Student: One glutamate near the C-terminus of this bacterial carboxymuconolactone decarboxylase is ringed by residues of an antibody Fv.

The target is: MNKKEIGLENLAKIDGAAAKPVEESLKDIAPDLNDMMIEFAFGTIYNRGVLDFKQREMITITSLLSQGGLENQLRVHIQASMNVGLTQEEIVETFIHCIPYVGFPKVLNAIFIAKEIFTDEK

The starting Fv is: VH: EVQLVESGGGLVQPGGSLRLSCAASGFNLIYGIMHWVRQAPGKGLEWVAYIIPLLDLTYYADSVKGRFTISADTSKNTAYLQMNSLRAEDTAVYYCARNSVLLPNSYAAFAYWGQGTLVTVSS VL: DIQMTQSPSSLSASVGDRVTITCRASQSIDDFLAWYQQKPGKAPKLLIYSASILLSGVPSRFSGSRSGTDFTLTISSLQPEDFATYYCQQWHYKSGYTFGQGTKVEIK

This is the structural model for those sequences.
């Protein structure tokens, strides 16, 4: 399999419903950006050994909350974390672990975003 | 208490247009994937389109691409299906459906369904 | 395109019978398969997702399994409320969502 095919198979497990709409939205303005995202992020980085997808999603959501200003991507990856099998408790503990390093405000923002998602269906 | 309620179905002539609505309650539209699925009389189920409202991303079945537009108004917690250039084969009960955001691989299944609205395309 | 071949198209059974419905995918779909029950005049109801995982509140007499591209819904002891039409549904990143043709389970 080439890198794009590997990337699409991995993306299918992480956030697969986004694959076709993202491709469609980029095709008229930046079609090669879609290829780079699929091939590099999901076909290369997510396809490396040692870490599984649960561990990789923990790193991803940690990176997103630490940067700040990436709330929509954090929402996407909180859902992706559950798709690959992280529990709500594991996601919350991942965020709490960041407090000593990034402070309460960024972590509280992340916790409240997660809470909205976790309680959405009652 | 999760509910999806479709409206806007009716009788329309070939080549006409119709707009369906799906009012959601018990969840915030922005977090899930909203779908339209249709069922022609006496026939099986056919997926039509979906929207990921968080990112405003859409995808369509080939049979409706270019004629139908799915959209969402998160402030009204309502999804829409604008159907243009309608054909007799579009006659069906139209269901809106949503995944559950709490389940692993939940984007692959439709956990919540409305009761459907009938669209009849006939001269 | 991914085709879902569902069999049988209909069956007659008695209360207490073991019922088996099969869906075959034309190519690999991993475990991205769901099973639905639909009664006349009603919307479909999700029973099983990810091929074998029972949705909360669905009776334990329902089970799903996978062998390669062959998927099976089993009702271990048919009950009066189980007479309905059953659909499988797949998802694949290339083709999106496809339903099987349905299996009508009727009282004998």
């Amino acid at each position: 399999m080439n890198k794009k095919e590997i990337g699409l198979e991995n993306l299918a497990k992480i956030d697969g419903a986004a694959a076709k709409p993202v491709e469609e939205s980029l095709k008229d303005i930046a079609p090669d950006l879609n290829d780079m995202m699929i091939e590099f992020a999901f076909g290369t980085i997510y396809n490396r050994g040692v870490l599984d997808f649960k561990q990789r999603e923990m790193i991803t959501i940690t990176s997103l909350l630490s940067q700040g200003g990436l709330e929509n991507q954090l929402r996407v990856h909180i859902q992706a974390s559950m798709n690959v099998g992280l529990t709500q408790e594991e996601i919350v503990e991942t965020f709490i672990h960041c407090i000593p390093y990034v402070g309460f405000p960024k972590v509280l923002n992340a916790i409240f975003i997660a809470k909205e998602i976790f309680t959405d269906e009652k | 208490e999760v509910q999806l309620v479709e409206s806007g179905g009716g009788l329309v002539q070939p080549g006409g247009s119709l707009r369906l609505s799906c009012a959601a309650s018990g969840f915030n539209l922005i977090y899930g994937i909203m779908h339209w699925v249709r069922q022609a009389p006496g026939k099986g189920l056919e997926w039509v389109a979906y929207i990921i409202p968080l990112l405003d991303l859409t995808y369509y079945a080939d049979s409706v691409k270019g004629r139908f537009t799915i959209s969402a108004d998160t402030s009204k917690n309502t999804a829409y299906l604008q159907m243009n250039s309608l054909r007799a084969e579009d006659t069906a009960v139209y269901y809106c459906a949503r995944n559950s955001v709490l389940l692993p691989n939940s984007y692959a299944a439709f956990a919540y369904w409305g009761q459907g609205t009938l669209v009849t395309v006939s001269s | 395109d991914i085709q879902m071949t569902q069999s049988p198209s209909s069956l007659s059974a008695s209360v207490g019978d073991r019922v088996t419905i099969t869906c075959r995918a034309s190519q690999s779909i991993d475990d991205f398969l769901a099973w639905y029950q639909q009664k006349p005049g009603k919307a479909p109801k999700l029973l099983i997702y990810s091929a074998s995982i029972l949705l909360s509140g669905v009776p334990s007499r329902f089970s799903g399994s996978r062998s390669g591209t062959d998927f099976t819904l089993t009702i271990s002891s048919l009950q009066p409320e189980d007479f309905a039409t059953y659909y499988c549904q797949q998802w694949h990143y290339k083709s999106g969502y496809t339903f099987g043709q349905g299996t009508k389970v009727e009282i004998k």

How do they meet?

Tutor: The structures and binding effects here are a model's plausible estimates, with nothing measured. Numbering each chain sequentially, that glutamate is target Glu121. It forms a salt bridge with VH Arg98 and hydrogen bonds with VH Ser100, Val101 and Tyr112. Elsewhere, both chains cover a helical stretch of the target from Leu8 to Glu24.

Student: What does VH Tyr31Phe/Arg98Lys do?

Tutor: It is computed to be neutral, so the start remains the parent. Without its hydroxyl, VH residue 31 loses a hydrogen bond to target Glu116 but still lies against it. VH Lys98 pairs only with target Glu121, whereas arginine also reaches Asp120. New contacts with target Asn72 and Arg75 may compensate.

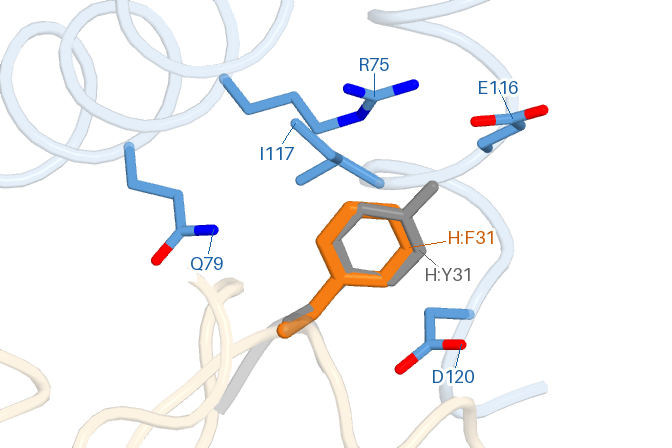
VH Tyr31Phe, with the old side chain gray and the new orange, beside target Arg75, Glu116 and Asp120 in blue. Throughout, dashed lines are the polar contacts of just the one model drawn; only those that persist from model to model count as bonds in the text.

Student: And VH Phe27Met/Asn28Gln/Tyr31His?

Tutor: This mutant is expected to help and becomes the parent. VH His31 keeps a ring against the target while shifting its hydrogen bond from Glu116 to Asp120. VH Gln28 preserves a backbone bond to target Asp120, Met27 only grazes the surface, and VH Asn105 gains a backbone bond to target Asn83. No single mutation can take the credit.

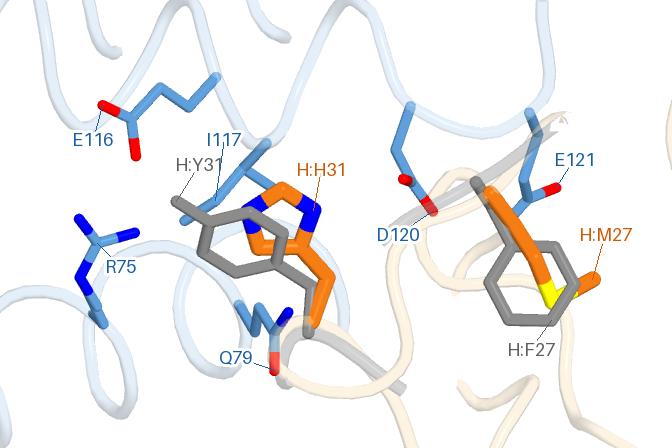
VH Tyr31His and Phe27Met near target Glu116, Asp120 and Glu121.

Student: What about VL Tyr93Val/Lys94Gln?

Tutor: The pair is predicted to stabilize the complex, and both join the parent. VL Val93 keeps target Leu8 and Ala12, exchanging Glu9 for Gly16. VL Gln94 rests on target Leu8, whereas lysine merely brushes Lys20. Compact or uncharged side chains may suit this largely nonpolar helix face.

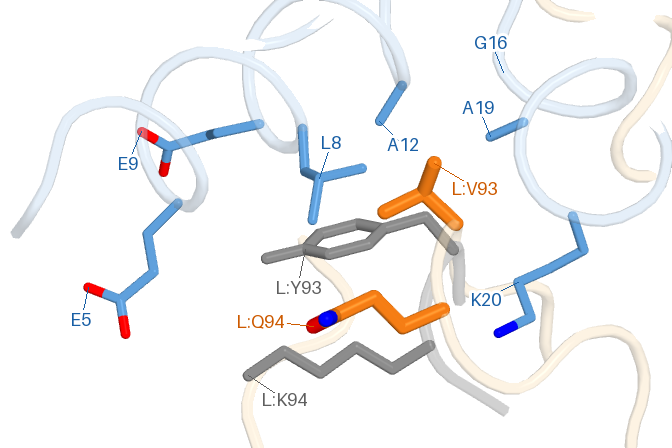
VL Tyr93Val/Lys94Gln beside target Leu8, Ala12 and Gly16.

Student: How does VH His31Tyr with VL Phe32Tyr/Trp91Phe fare?

Tutor: It is computed to be strongly unfavorable, so the parent stays. VL Tyr32 adds hydrogen bonds to the target backbone at Ala12 and Lys13, but VL Phe91 loses tryptophan's hold on Ala12 and Gly16. VH Tyr31 trades bonds to target Gln79 and Asp120 for one to Glu116. Either loss could matter.

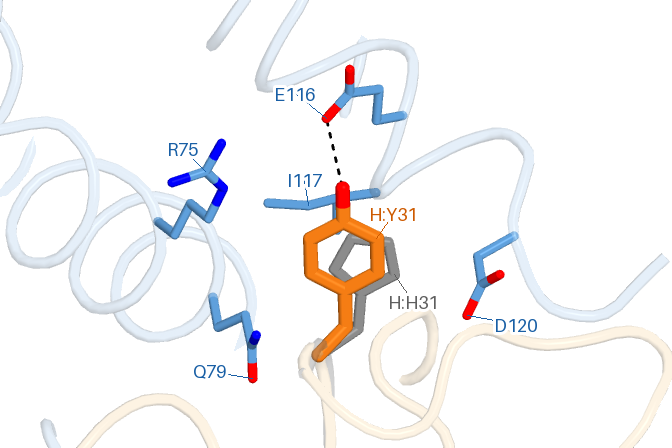
VH His31Tyr with target Gln79, Glu116 and Asp120.

Student: What follows from VH Gly26Pro/Val101Leu/Tyr107Phe?

Tutor: Predicted stability is about unchanged, and the mutations are not kept. VH Pro26 loses glycine's backbone bonds to target Glu121 and Lys122, and VH Phe107 loses the bond to target Ala12. Added packing, of VH Leu101 on target Ile117 and VH Phe107 on target Gly16, may offset this.

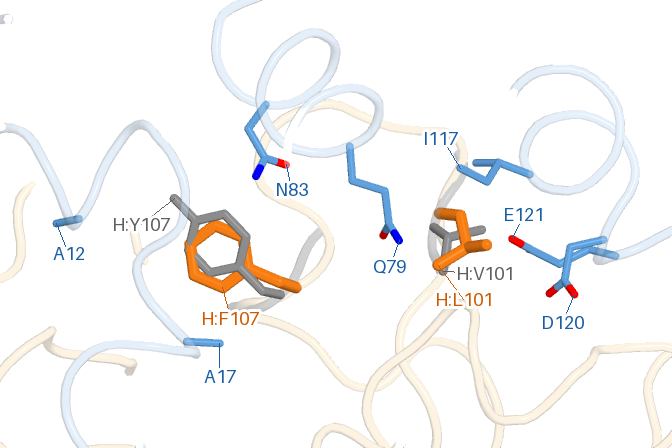
VH Tyr107Phe and Val101Leu among target Ala12, Ala17, Asn83 and Ile117.

Student: And VH Tyr50Val/Leu102Tyr/Leu103Ile?

Tutor: That is expected to hurt. VH Tyr102 gains bonds to the target backbone at Phe118 and Asp120, and VH residue 103 contributes little contact either way. The likelier cost is VH Val50, which gives up tyrosine's hydrogen bond and packing at target Ala17 and scarcely reaches Pro21.

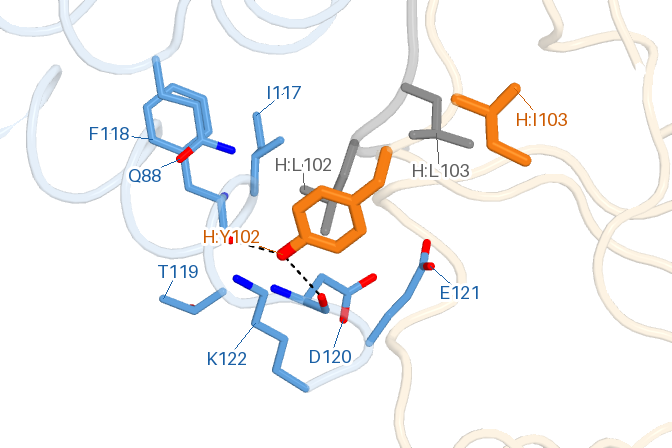
VH Leu102Tyr/Leu103Ile near target Phe118, Asp120 and Glu121.

Student: What of VH Ser100His/Leu103Tyr with VL Gln94Phe?

Tutor: It is predicted to destabilize the complex greatly. The mutated positions keep their target partners, Glu121, Asn83 and Leu8 respectively. VH Gly26 and Leu102 each lose a contact with target Glu121, but that hardly explains so large an effect.

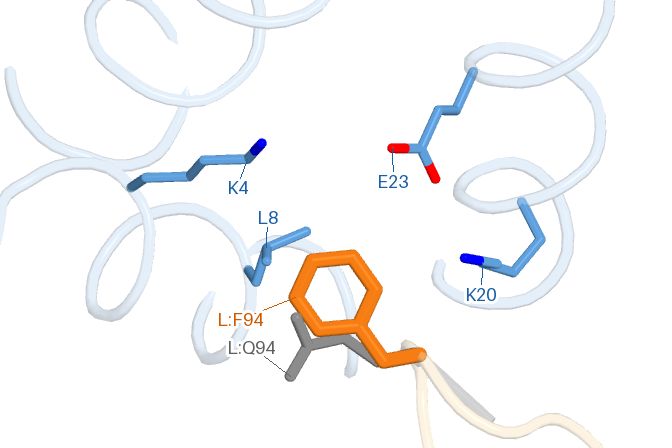
VL Gln94Phe beside target Leu8 and Lys20.

Student: How about VH Tyr50Arg/Tyr59Trp?

Tutor: The computed effect is very unfavorable. VH Arg50 still bonds to the backbone of target Ala17 but no longer packs against that residue, and VH Trp59 keeps target Lys20 and Pro21 while losing Glu24. The tyrosines' fit may matter beyond hydrogen bonding or aromaticity alone.

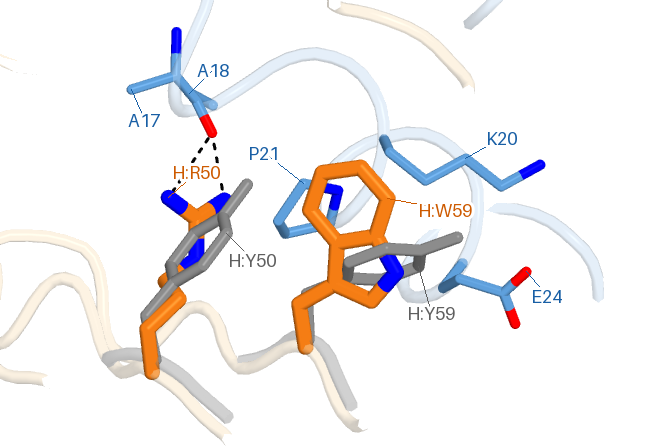
VH Tyr50Arg/Tyr59Trp with target Ala17, Lys20, Pro21 and Glu24.

Student: What happens with VH Leu54Glu and VL Phe32Val?

Tutor: Together they are expected to hurt badly. VH Glu54 retains leucine's contacts, adding a salt bridge to target Arg75 and a backbone bond to Asn72, while VL Val32 loses the ring's contact with target Ala12. A surface salt bridge may not repay lost packing and the cost of stripping water from charges.

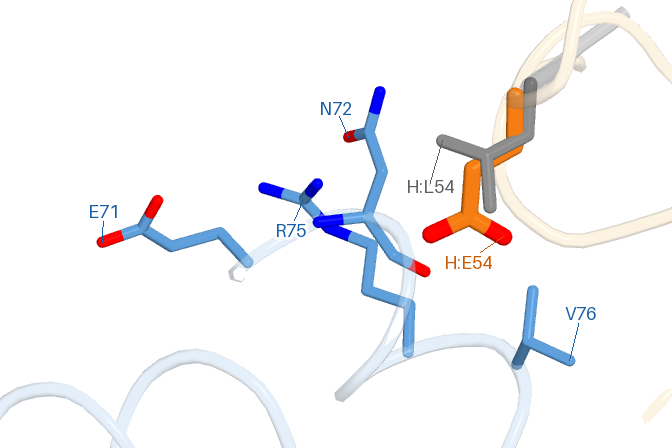
VH Leu54Glu near target Asn72 and Arg75.

Student: And VH Ile30Arg/Tyr50Thr?

Tutor: This mutant is computed to be unfavorable. VH Arg30 reaches target Glu116 for a salt bridge that isoleucine cannot make, but also approaches the positive target Arg75. VH Thr50 loses tyrosine's contacts with target Ala17 and Pro21. Repulsion and lost packing are both plausible costs.

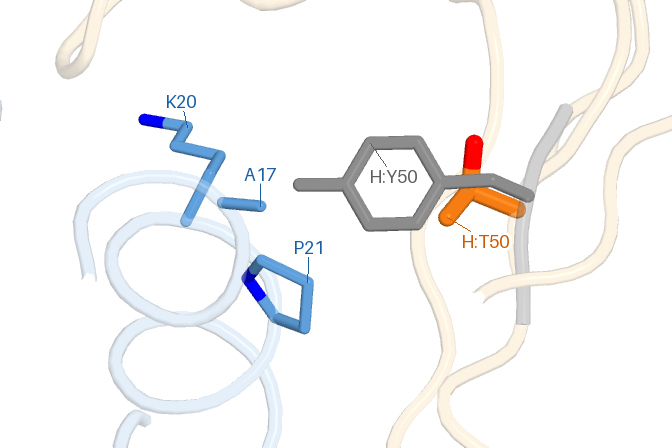
VH Tyr50Thr beside target Ala17 and Pro21.

Student: What does VH Ile52Arg/Tyr59Gly give?

Tutor: Marked destabilization is predicted. VH residue 52 swaps packing on target Ala18 for a salt bridge to Asp15. VH Gly59 has no side chain to cover target Lys20, Pro21 and Glu24, and the unchanged VH Tyr50 loses its bond to target Ala17. The new charge pair apparently cannot compensate.

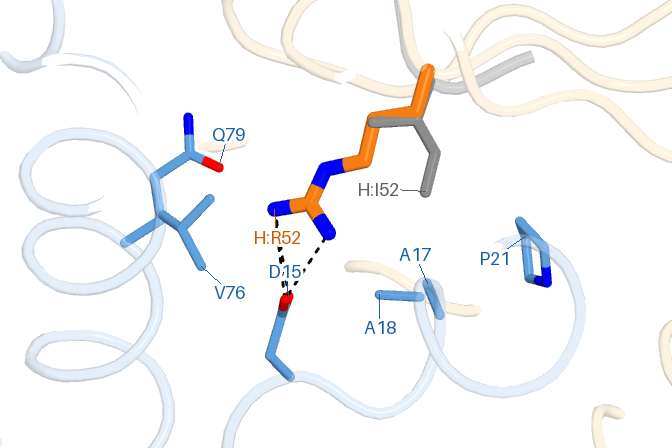
VH Ile52Arg among target Asp15, Ala17 and Ala18.

Student: What about VH Ile33Arg/Tyr50Ser/Arg98Pro?

Tutor: It is expected to hurt severely. The model finds no reliable arrangement, so the new contacts are unknown. The mutations remove the VH Tyr50 ring and the VH Arg98 charge, and put a bulky cation where VH Ile33 skims target Ala17. Any of these could contribute.

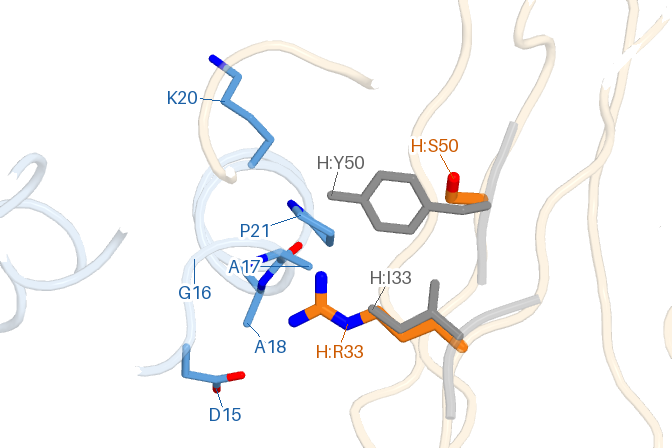
VH Ile33Arg/Tyr50Ser, overlaid on the parent's pose, near target Asp15, Ala17 and Pro21.

Student: And VH His31Ala/Leu55Ile?

Tutor: That pair is computed to be highly unfavorable. VH Ala31 keeps the backbone bond to target Gln79 but loses histidine's contacts with Glu116, Ile117 and Asp120. VH residue 55 gives up only faint contacts, so the missing ring seems the likelier cause.

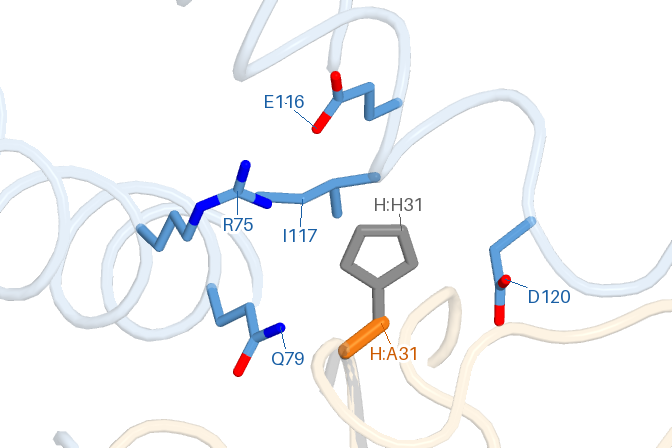
VH His31Ala with target Gln79, Glu116, Ile117 and Asp120.

Student: How does VH Gln28Lys/Arg98Asn/Asn99Tyr do?

Tutor: It is predicted to destabilize the complex substantially. None of the three new residues holds a stable contact. The VH Arg98 salt bridges to target Asp120 and Glu121 vanish, as does the VH Gln28 backbone bond, probably loosening the grip on the target's tail.

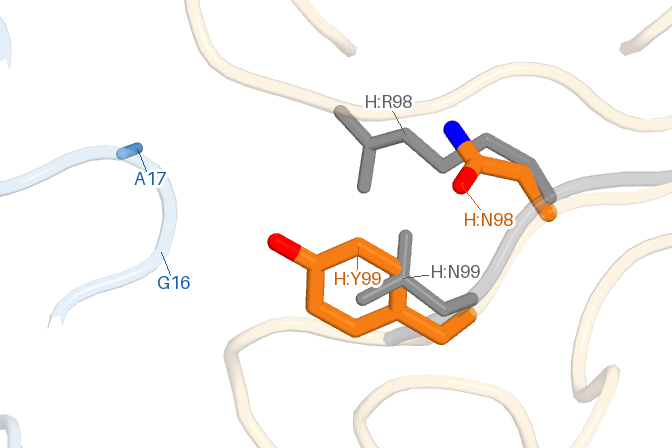
VH Arg98Asn/Asn99Tyr near target Gly16 and Ala17, with the parent overlaid on the mutant's pose.

Student: What of VH Tyr59Trp/Arg98Ala with VL Trp91Lys?

Tutor: This is expected to hurt a great deal. No dependable pose emerges, so only the parent's contacts offer clues. Alanine cannot replace the VH Arg98 salt bridges, and lysine brings charge where VL Trp91 covers target Ala12 and Gly16.

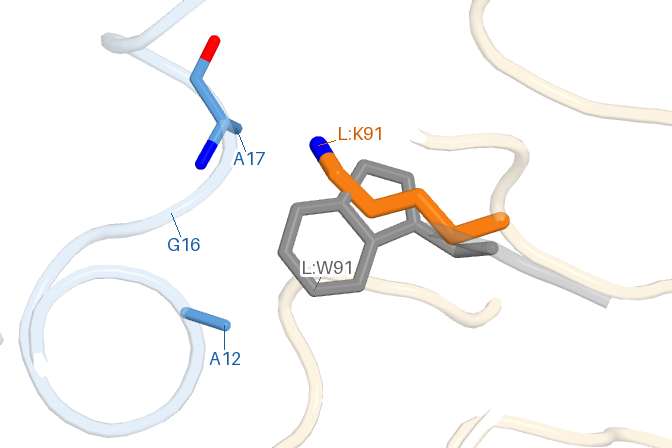
VL Trp91Lys, overlaid on the parent's pose, beside target Ala12, Gly16 and Ala17.

Student: Which design comes out best overall?

Tutor: The one carrying VH Phe27Met/Asn28Gln/Tyr31His and VL Tyr93Val/Lys94Gln. It is predicted to bind better than the start, with a confidently modelled interface.

Its sequence is: VH: EVQLVESGGGLVQPGGSLRLSCAASGMQLIHGIMHWVRQAPGKGLEWVAYIIPLLDLTYYADSVKGRFTISADTSKNTAYLQMNSLRAEDTAVYYCARNSVLLPNSYAAFAYWGQGTLVTVSS VL: DIQMTQSPSSLSASVGDRVTITCRASQSIDDFLAWYQQKPGKAPKLLIYSASILLSGVPSRFSGSRSGTDFTLTISSLQPEDFATYYCQQWHVQSGYTFGQGTKVEIK

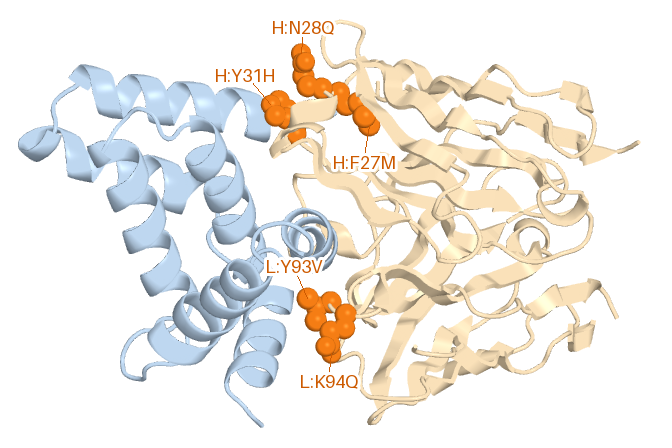
The final complex, with the target pale blue, the binder pale orange and side chains differing from the start as orange spheres.

Student: So what does this target want from a binder?

Tutor: The mutations come in groups, so individual preferences are inferences. At the target's Asp120 and Glu121, the predictions favor a positive charge at VH 98, arginine or possibly lysine, surrounded by hydrogen-bond partners. They favor a ring at VH 31, histidine in the best design, against target Glu116, Ile117 and Asp120.

Along the target's early helical stretch, they favor aromatic cover: VH Tyr50 and Tyr59 around Ala17 and Pro21, and VL Phe32 and Trp91 around Ala12, with valine and glutamine at VL 93 and 94 beside target Leu8. They disfavor stripping away those anchoring rings or neutralizing VH 98, even when the mutant gains a salt bridge or hydrogen bond elsewhere.